Q: The target is the VWFD domain of Caenorhabditis elegans vitellogenin-3: ATCKVGQSEVSTFDNVIYRAPLTTCYSLVAKDCSEQPRFAVLAKKINKNSEELLVKVVRREEEIVVKKSDDKFLVKVDEKKVNPTELEQYNIEILGDNLIVIRLPHGEVRFDGYTVKTNMPSVASQNQLCGLCGNNDGERDNEFMTADNYETEDVEEFHRSYLLKNEECE

The starting binder is a nanobody: EVQLVESGGGLVQPGGSLRLSCAASGFNIQYYRMSWVRQAPGKGLEWIGRIFVEGMTKYNPSLKSLVTISRDNSKNTLYLQMNSLRAEDTATYYCARVKDNDDSDDDGEGKYDYWGQGTTVTVSS

Backbone model:
Amino acid sequence: ATCKVGQSEVSTFDNVIYRAPLTTCYSLVAKDCSEQPRFAVLAKKINKNSEELLVKVVRREEEIVVKKSDDKFLVKVDEKKVNPTELEQYNIEILGDNLIVIRLPHGEVRFDGYTVKTNMPSVASQNQLCGLCGNNDGERDNEFMTADNYETEDVEEFHRSYLLKNEECE
Amino acid sequence: EVQLVESGGGLVQPGGSLRLSCAASGFNIQYYRMSWVRQAPGKGLEWIGRIFVEGMTKYNPSLKSLVTISRDNSKNTLYLQMNSLRAEDTATYYCARVKDNDDSDDDGEGKYDYWGQGTTVTVSS
Repeated sequence: ATCKVGQSEVSTFDNVIYRAPLTTCYSLVAKDCSEQPRFAVLAKKINKNSEELLVKVVRREEEIVVKKSDDKFLVKVDEKKVNPTELEQYNIEILGDNLIVIRLPHGEVRFDGYTVKTNMPSVASQNQLCGLCGNNDGERDNEFMTADNYETEDVEEFHRSYLLKNEECE
Repeated sequence: EVQLVESGGGLVQPGGSLRLSCAASGFNIQYYRMSWVRQAPGKGLEWIGRIFVEGMTKYNPSLKSLVTISRDNSKNTLYLQMNSLRAEDTATYYCARVKDNDDSDDDGEGKYDYWGQGTTVTVSS
């Protein structure tokens, strides 16, 4: 299953499509919300006027931040830039000219600068995923479970519950 | 005004356990990365671990089995649980708010924009 998140639209793992305008504050795209989380994927706009995103992928031992800078991917692992020749040791690879792939324990993140795609195979699903991408349970009627674990019919409430707003972002 | 206030330090015997608290005011702790850092007498700063905004934690490998970082967002408080304490764990323990560098094209330097005053833990018979 694949979730797609762009600057203003989400297509969930269960193919629910809705508007969720991203801001310069991180939003939680997808996370292992089990008692021992193994990964999280976050995204935000680089600035208010850009269609380009900044993506953060948290794995057990590494925090990976990726954006495009001057038409090239700039990758930081634990706040340090990583040369393209060193990406493989971090299970990161650039495919073709415009796609970066970051491996997850049971899936991957694909990012082209504008859309982040989270691919999680259904066989690896633990049905404890949370975030804007939903829970990947194969059902469309419970996709709007907020970060506080209640259902809503209000997309804005759902979207807001995964926004990580602070004083340093909009 | 942003403030971080540590508490819970004191004298503890080897093998003991202790939970330190870091009360935050002036900001919402759940939206910032936070670290615990310690300084033994006459030594430099040693990073203990960090809690991320989404709730995941990362620890100094040499301390990973001895410590647990948690938070209570309703109390705006960060915690450090320490177990099986040893004499070498004697130190002043600080909590600190991590300065974000994600937007920068440059390497981050592991900087903190606010620190607490620290709480002292002494492990002694």

A: All structures and binding changes here are computed predictions, not measurements.

Q: Numbering each chain sequentially, does changing the binder's glycine 108 to aspartate, in CDR3, improve binding, or is it a liability?

A: Neither; it's predicted to be neutral. Gly108 makes backbone hydrogen bonds with target Glu79 and Lys80, whereas aspartate only grazes Glu79. A new bond from binder Asp105 to target Lys81 may compensate. The starting design remains the incumbent.

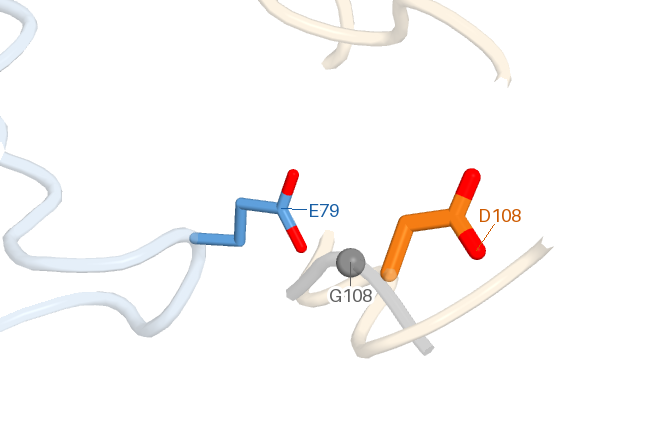
Glycine 108 to aspartate beside target Glu79, with the old residue gray, the new orange and the target blue. These views use one predicted model apiece and draw its polar contacts as dashes; a bond that most other predictions lack is treated as absent in the text.

Q: Is binding preserved with phenylalanine 52 to leucine, in CDR2?

A: Preserved and improved, the prediction says. Phe52 rests against target Glu63, while leucine touches both Glu63 and Val58. The smaller, branched side chain may fit this spot more comfortably. This variant becomes the incumbent.

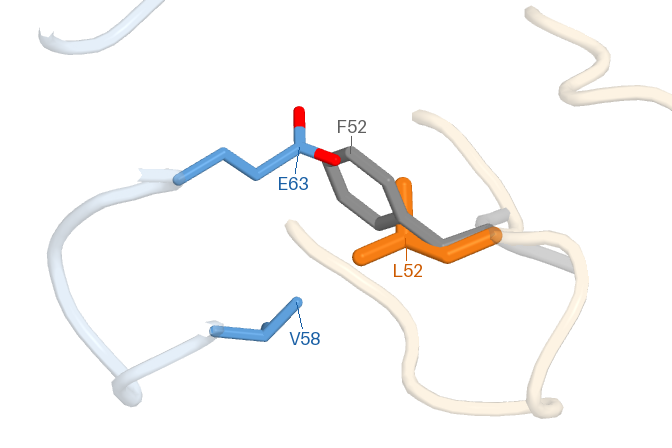
Phenylalanine 52 to leucine, with target Val58 and Glu63.

Q: Do leucine 52 to phenylalanine, lysine 99 to tyrosine and glycine 108 to aspartate together make a better binder?

A: No, a worse one in the model, so the incumbent stays. Phe52 touches the same target residues as leucine, position 99 in CDR3 hardly reaches target Glu79 either way, and Asp108 keeps the backbone bond to Glu79. These contacts don't explain the decline.

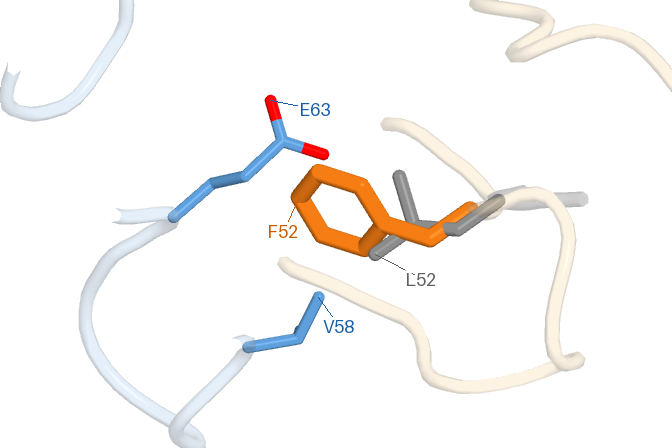
Leucine 52 to phenylalanine, with target Val58 and Glu63.

Q: Would lysine 99 to arginine, again with leucine 52 to phenylalanine and glycine 108 to aspartate, hurt the binder's grip?

A: Yes, it's expected to weaken binding, and the set is dropped. Phe52 loses target Val58, Arg99 finds no lasting partner, and Asp108 puts its negative charge near target Glu79. Both this round and the previous one undo the helpful Leu52, a plausible cause that neither isolates.

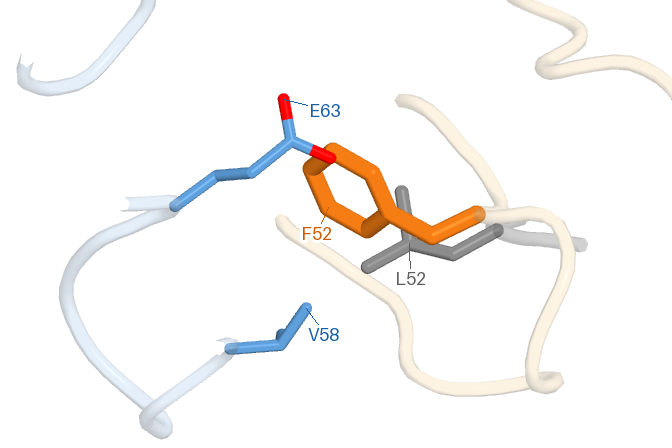
Leucine 52 to phenylalanine, beside target Val58 and Glu63.

Q: Does tyrosine 31 to phenylalanine, in CDR1, improve binding, or is it a liability?

A: Neither; computed binding is about the same. Both rings lie against target Leu164 and Lys165, and the backbone bond to Asn166 persists, suggesting that the hydroxyl adds little. The incumbent keeps tyrosine.

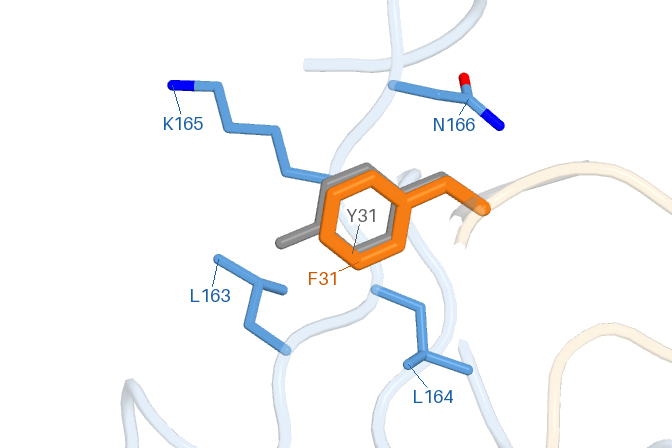
Tyrosine 31 to phenylalanine, with target Leu164, Lys165 and Asn166.

Q: Is binding preserved with glycine 108 to threonine?

A: Yes, it's predicted to be essentially preserved. The hydrogen bond to target Glu79 joins backbone to backbone, so threonine can make it just as glycine does. The incumbent is unchanged.

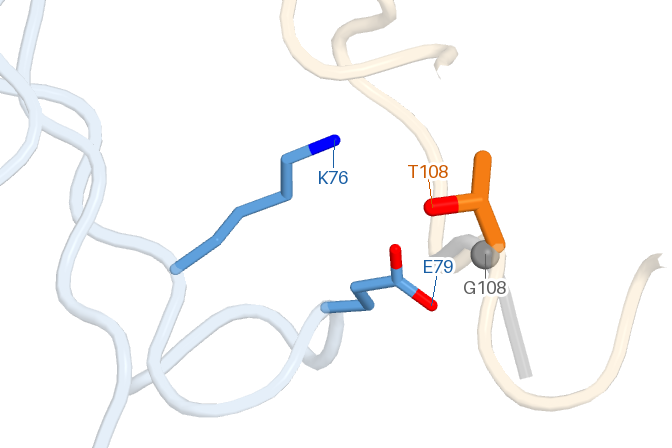
Glycine 108 to threonine, with target Lys76 and Glu79.

Q: Do arginine 33 to lysine, methionine 56 to phenylalanine and aspartate 103 to tyrosine make a better binder?

A: Yes, the model says they do, and all three enter the incumbent. In CDR1, Lys33 keeps arginine's salt bridges to target Glu63 and Glu79 without sitting close to the target's positive Lys56. In CDR2, Phe56 covers target Pro37, Phe39 and Val58, as methionine does, and adds Arg38.

In CDR3, Tyr103 gives up a salt bridge to target Lys44. It instead lies against Lys44, Ile46 and Leu54 and hydrogen bonds to the target backbone at Thr24 and Lys45. Broader nonpolar contact and less repulsion could both help, but this round can't divide the credit.

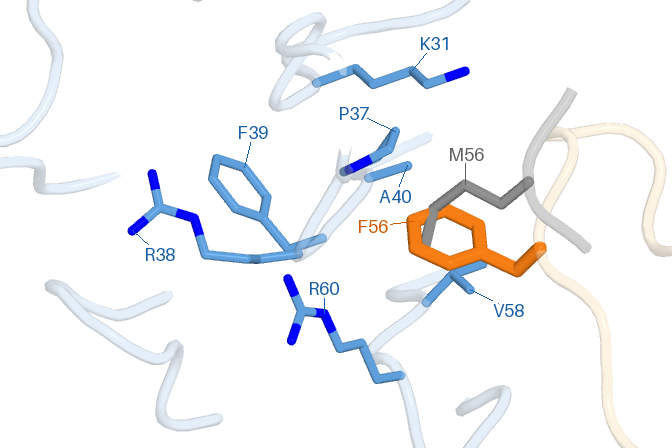
Methionine 56 to phenylalanine, with target Pro37, Arg38, Phe39 and Val58.

Q: Would tyrosine 31 to leucine, aspartate 106 to glutamate and glycine 108 to threonine hurt the grip?

A: No, they're predicted to improve it, and all are carried forward. Leu31 keeps target Leu164 and the backbone bond to Asn166, and leans on Asn166 in place of Lys165. Glu106, in CDR3, retains the backbone bond to target Lys76, while Thr108 adds hydrogen bonds to Lys76 and Glu79. Elsewhere, binder Asp100 gains a salt bridge to target Lys44, and binder Arg50 switches from target Glu79 to Asp78. Threonine alone is neutral in the earlier design, so the gain may depend on the other substitutions or the combination.

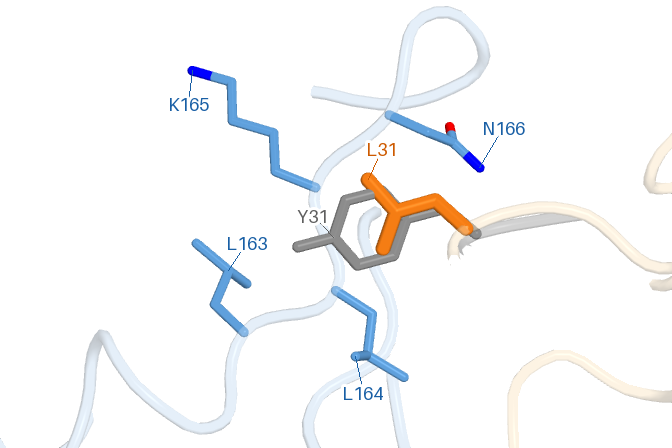
Tyrosine 31 to leucine, with target Leu164, Lys165 and Asn166.

Q: Does returning tyrosine 103 to aspartate improve binding, or is it a liability?

A: It's a predicted liability. Aspartate recovers the salt bridge to target Lys44 but loses the ring's contact with Lys44, Ile46 and Leu54, along with the bond to the Lys45 backbone. This round isolates position 103, and suggests that filling this partly nonpolar site is worth more than pairing charges. Tyr103 stays.

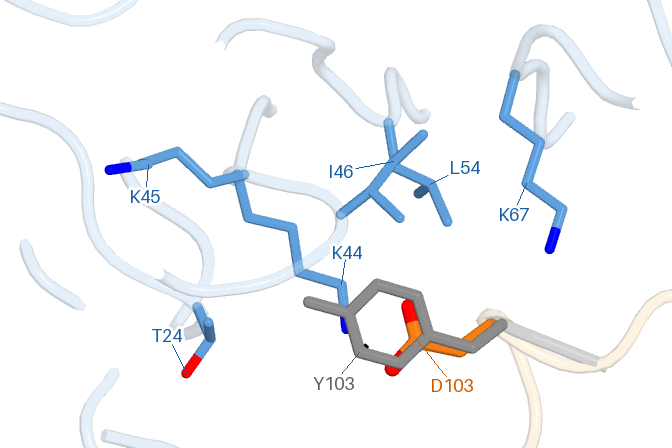
Tyrosine 103 to aspartate, with target Lys44, Lys45, Ile46 and Leu54.

Q: Is binding preserved with isoleucine 29 to valine, leucine 31 to tyrosine and leucine 52 to phenylalanine?

A: No, modelled binding is reduced, and the incumbent stands. Position 29, in CDR1, has no stable target contact with either residue. Tyr31 regains target Lys165 but loses the backbone bond to Asn166, and neighboring binder Tyr32 loses contacts with target Glu167 and Glu168. Phe52 adds target Glu61 to Val58 and Glu63, so leucine's apparent advantage isn't simply a matter of touching more residues. No single substitution can be blamed.

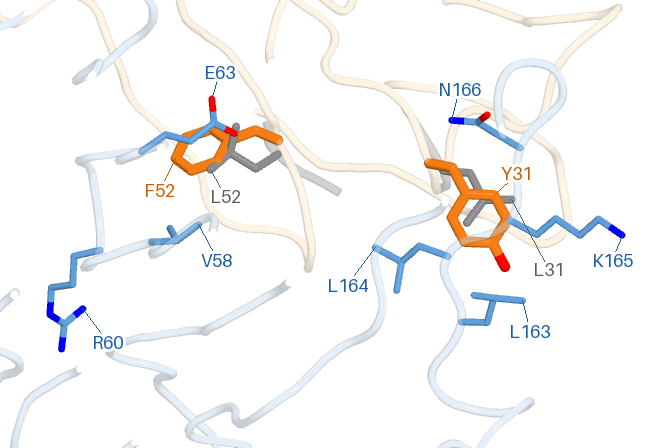
Leucine 31 to tyrosine and leucine 52 to phenylalanine, with target Val58, Glu63, Leu164, Lys165 and Asn166.

Q: Do lysine 33 to arginine, arginine 50 to threonine and tyrosine 103 to phenylalanine make a better binder?

A: No, a far worse one by prediction, and none is kept. Arg33 retains the salt bridges but again approaches the like charge of target Lys56. In CDR2, the short, neutral Thr50 loses arginine's salt bridge to target Asp78 and its bond to the Glu61 backbone. Phe103 has no hydroxyl to bond with the target's Lys45 backbone, and it shifts to another patch, around Val65, Lys67 and Leu74. Any of these could contribute to the drop.

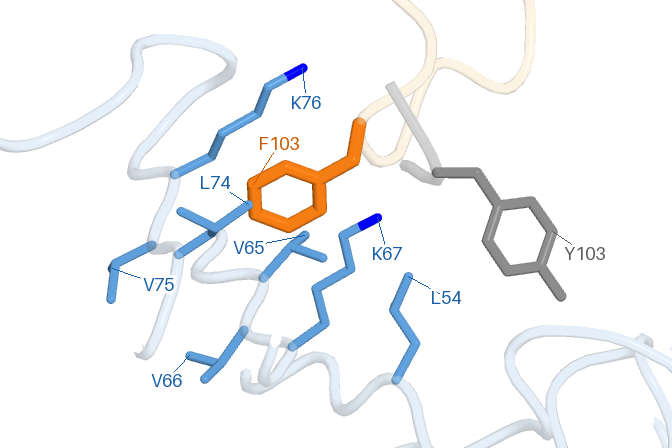
Tyrosine 103 to phenylalanine, with target Val65, Lys67, Leu74 and Lys76.

Q: Would glutamate 54 to tyrosine, in CDR2, hurt the grip?

A: No, predicted binding holds steady. Glu54 has a salt bridge to target Lys56, a backbone bond to Lys31 and contact with Ala40 and Leu42. Tyrosine instead settles against target Leu28, Lys31 and Leu164, which may roughly repay what is lost. The incumbent keeps glutamate.

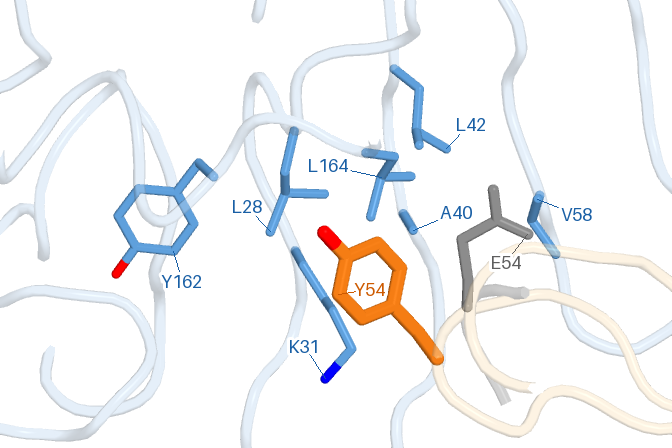
Glutamate 54 to tyrosine, with target Leu28, Lys31, Ala40, Leu42 and Leu164.

Q: Does valine 98 to asparagine, in CDR3, improve binding, or is it a liability?

A: Neither; it's neutral in the model. Both residues only brush target Glu79, so the added polarity probably has little to act on. Val98 stays.

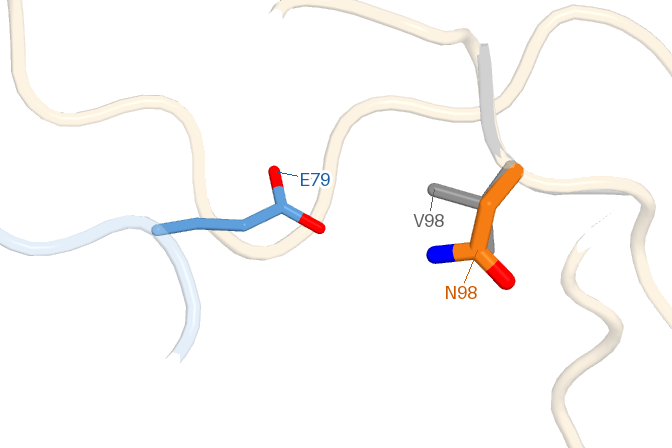
Valine 98 to asparagine, with target Glu79.

Q: Is binding preserved with glutamate 106 to glutamine?

A: Yes, it's expected to be essentially preserved. The backbone bond to target Lys76 survives, which suggests that the negative charge isn't needed here. The incumbent keeps Glu106.

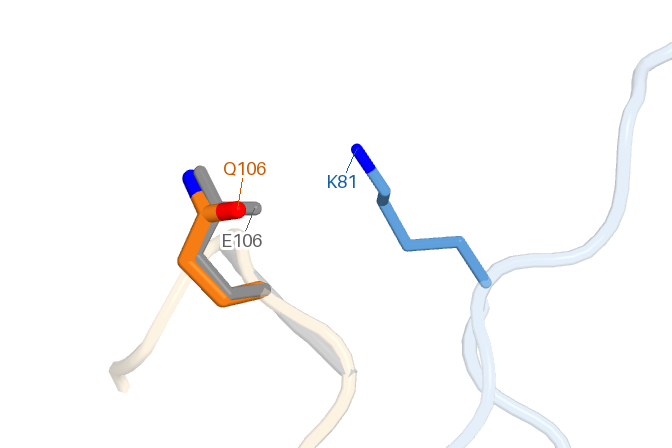
Glutamate 106 to glutamine, with target Lys81.

Q: Does phenylalanine 56 to leucine make this a better binder?

A: No, it's predicted to be a far worse one. Leucine still reaches target Pro37 and Val58 but loses Arg38 and Phe39. Being hydrophobic seems insufficient: the patch apparently rewards reach, since both methionine and phenylalanine extend to Phe39. Phe56 stays.

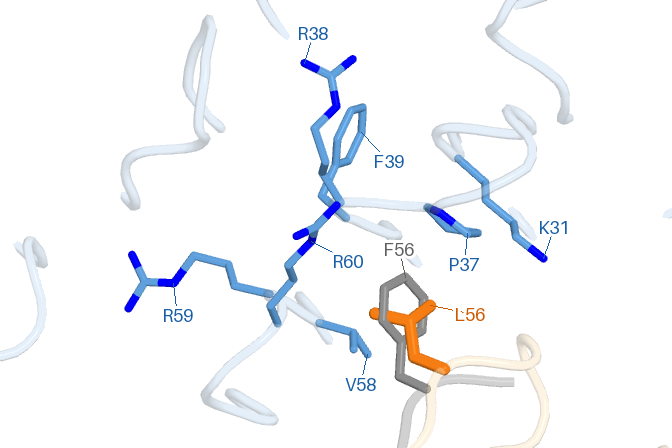
Phenylalanine 56 to leucine, with target Pro37, Arg38, Phe39 and Val58.

Q: Which design comes out best overall?

A: The incumbent, which differs from the start by Leu31, Lys33, Leu52, Phe56, Tyr103, Glu106 and Thr108. Its interface is modelled with confidence, and it's predicted to bind far better than the starting design: EVQLVESGGGLVQPGGSLRLSCAASGFNIQLYKMSWVRQAPGKGLEWIGRILVEGFTKYNPSLKSLVTISRDNSKNTLYLQMNSLRAEDTATYYCARVKDNDYSDEDTEGKYDYWGQGTTVTVSS

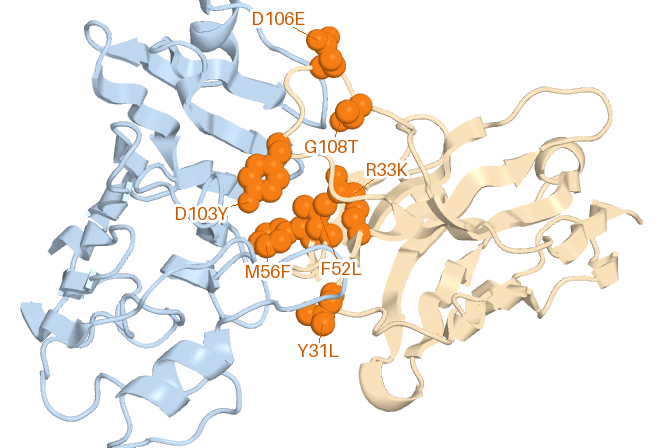
The whole final complex, with the target pale blue, the binder pale orange and the substituted side chains as orange spheres.

Q: What does this target want from a binder?

A: The predictions most clearly favor three binder residues, each tested by a single substitution: Phe56 spread across target Pro37 to Phe39 and Val58, Tyr103 against target Lys44, Ile46 and Leu54, and the compact Leu52 beside target Val58 and Glu63.

Around them, the favored design has positive Lys33 and Arg50 facing the target's acidic Glu63, Asp78 and Glu79, and nonpolar Leu31 on target Leu164, though support for these comes only from combined substitutions. Binder positions 54, 98, 106 and 108 tolerate the single changes tried.

The predictions argue against leucine at 56, aspartate at 103 and phenylalanine at 52. They also disfavor combining arginine at 33 with the loss of Arg50 and the Tyr103 hydroxyl.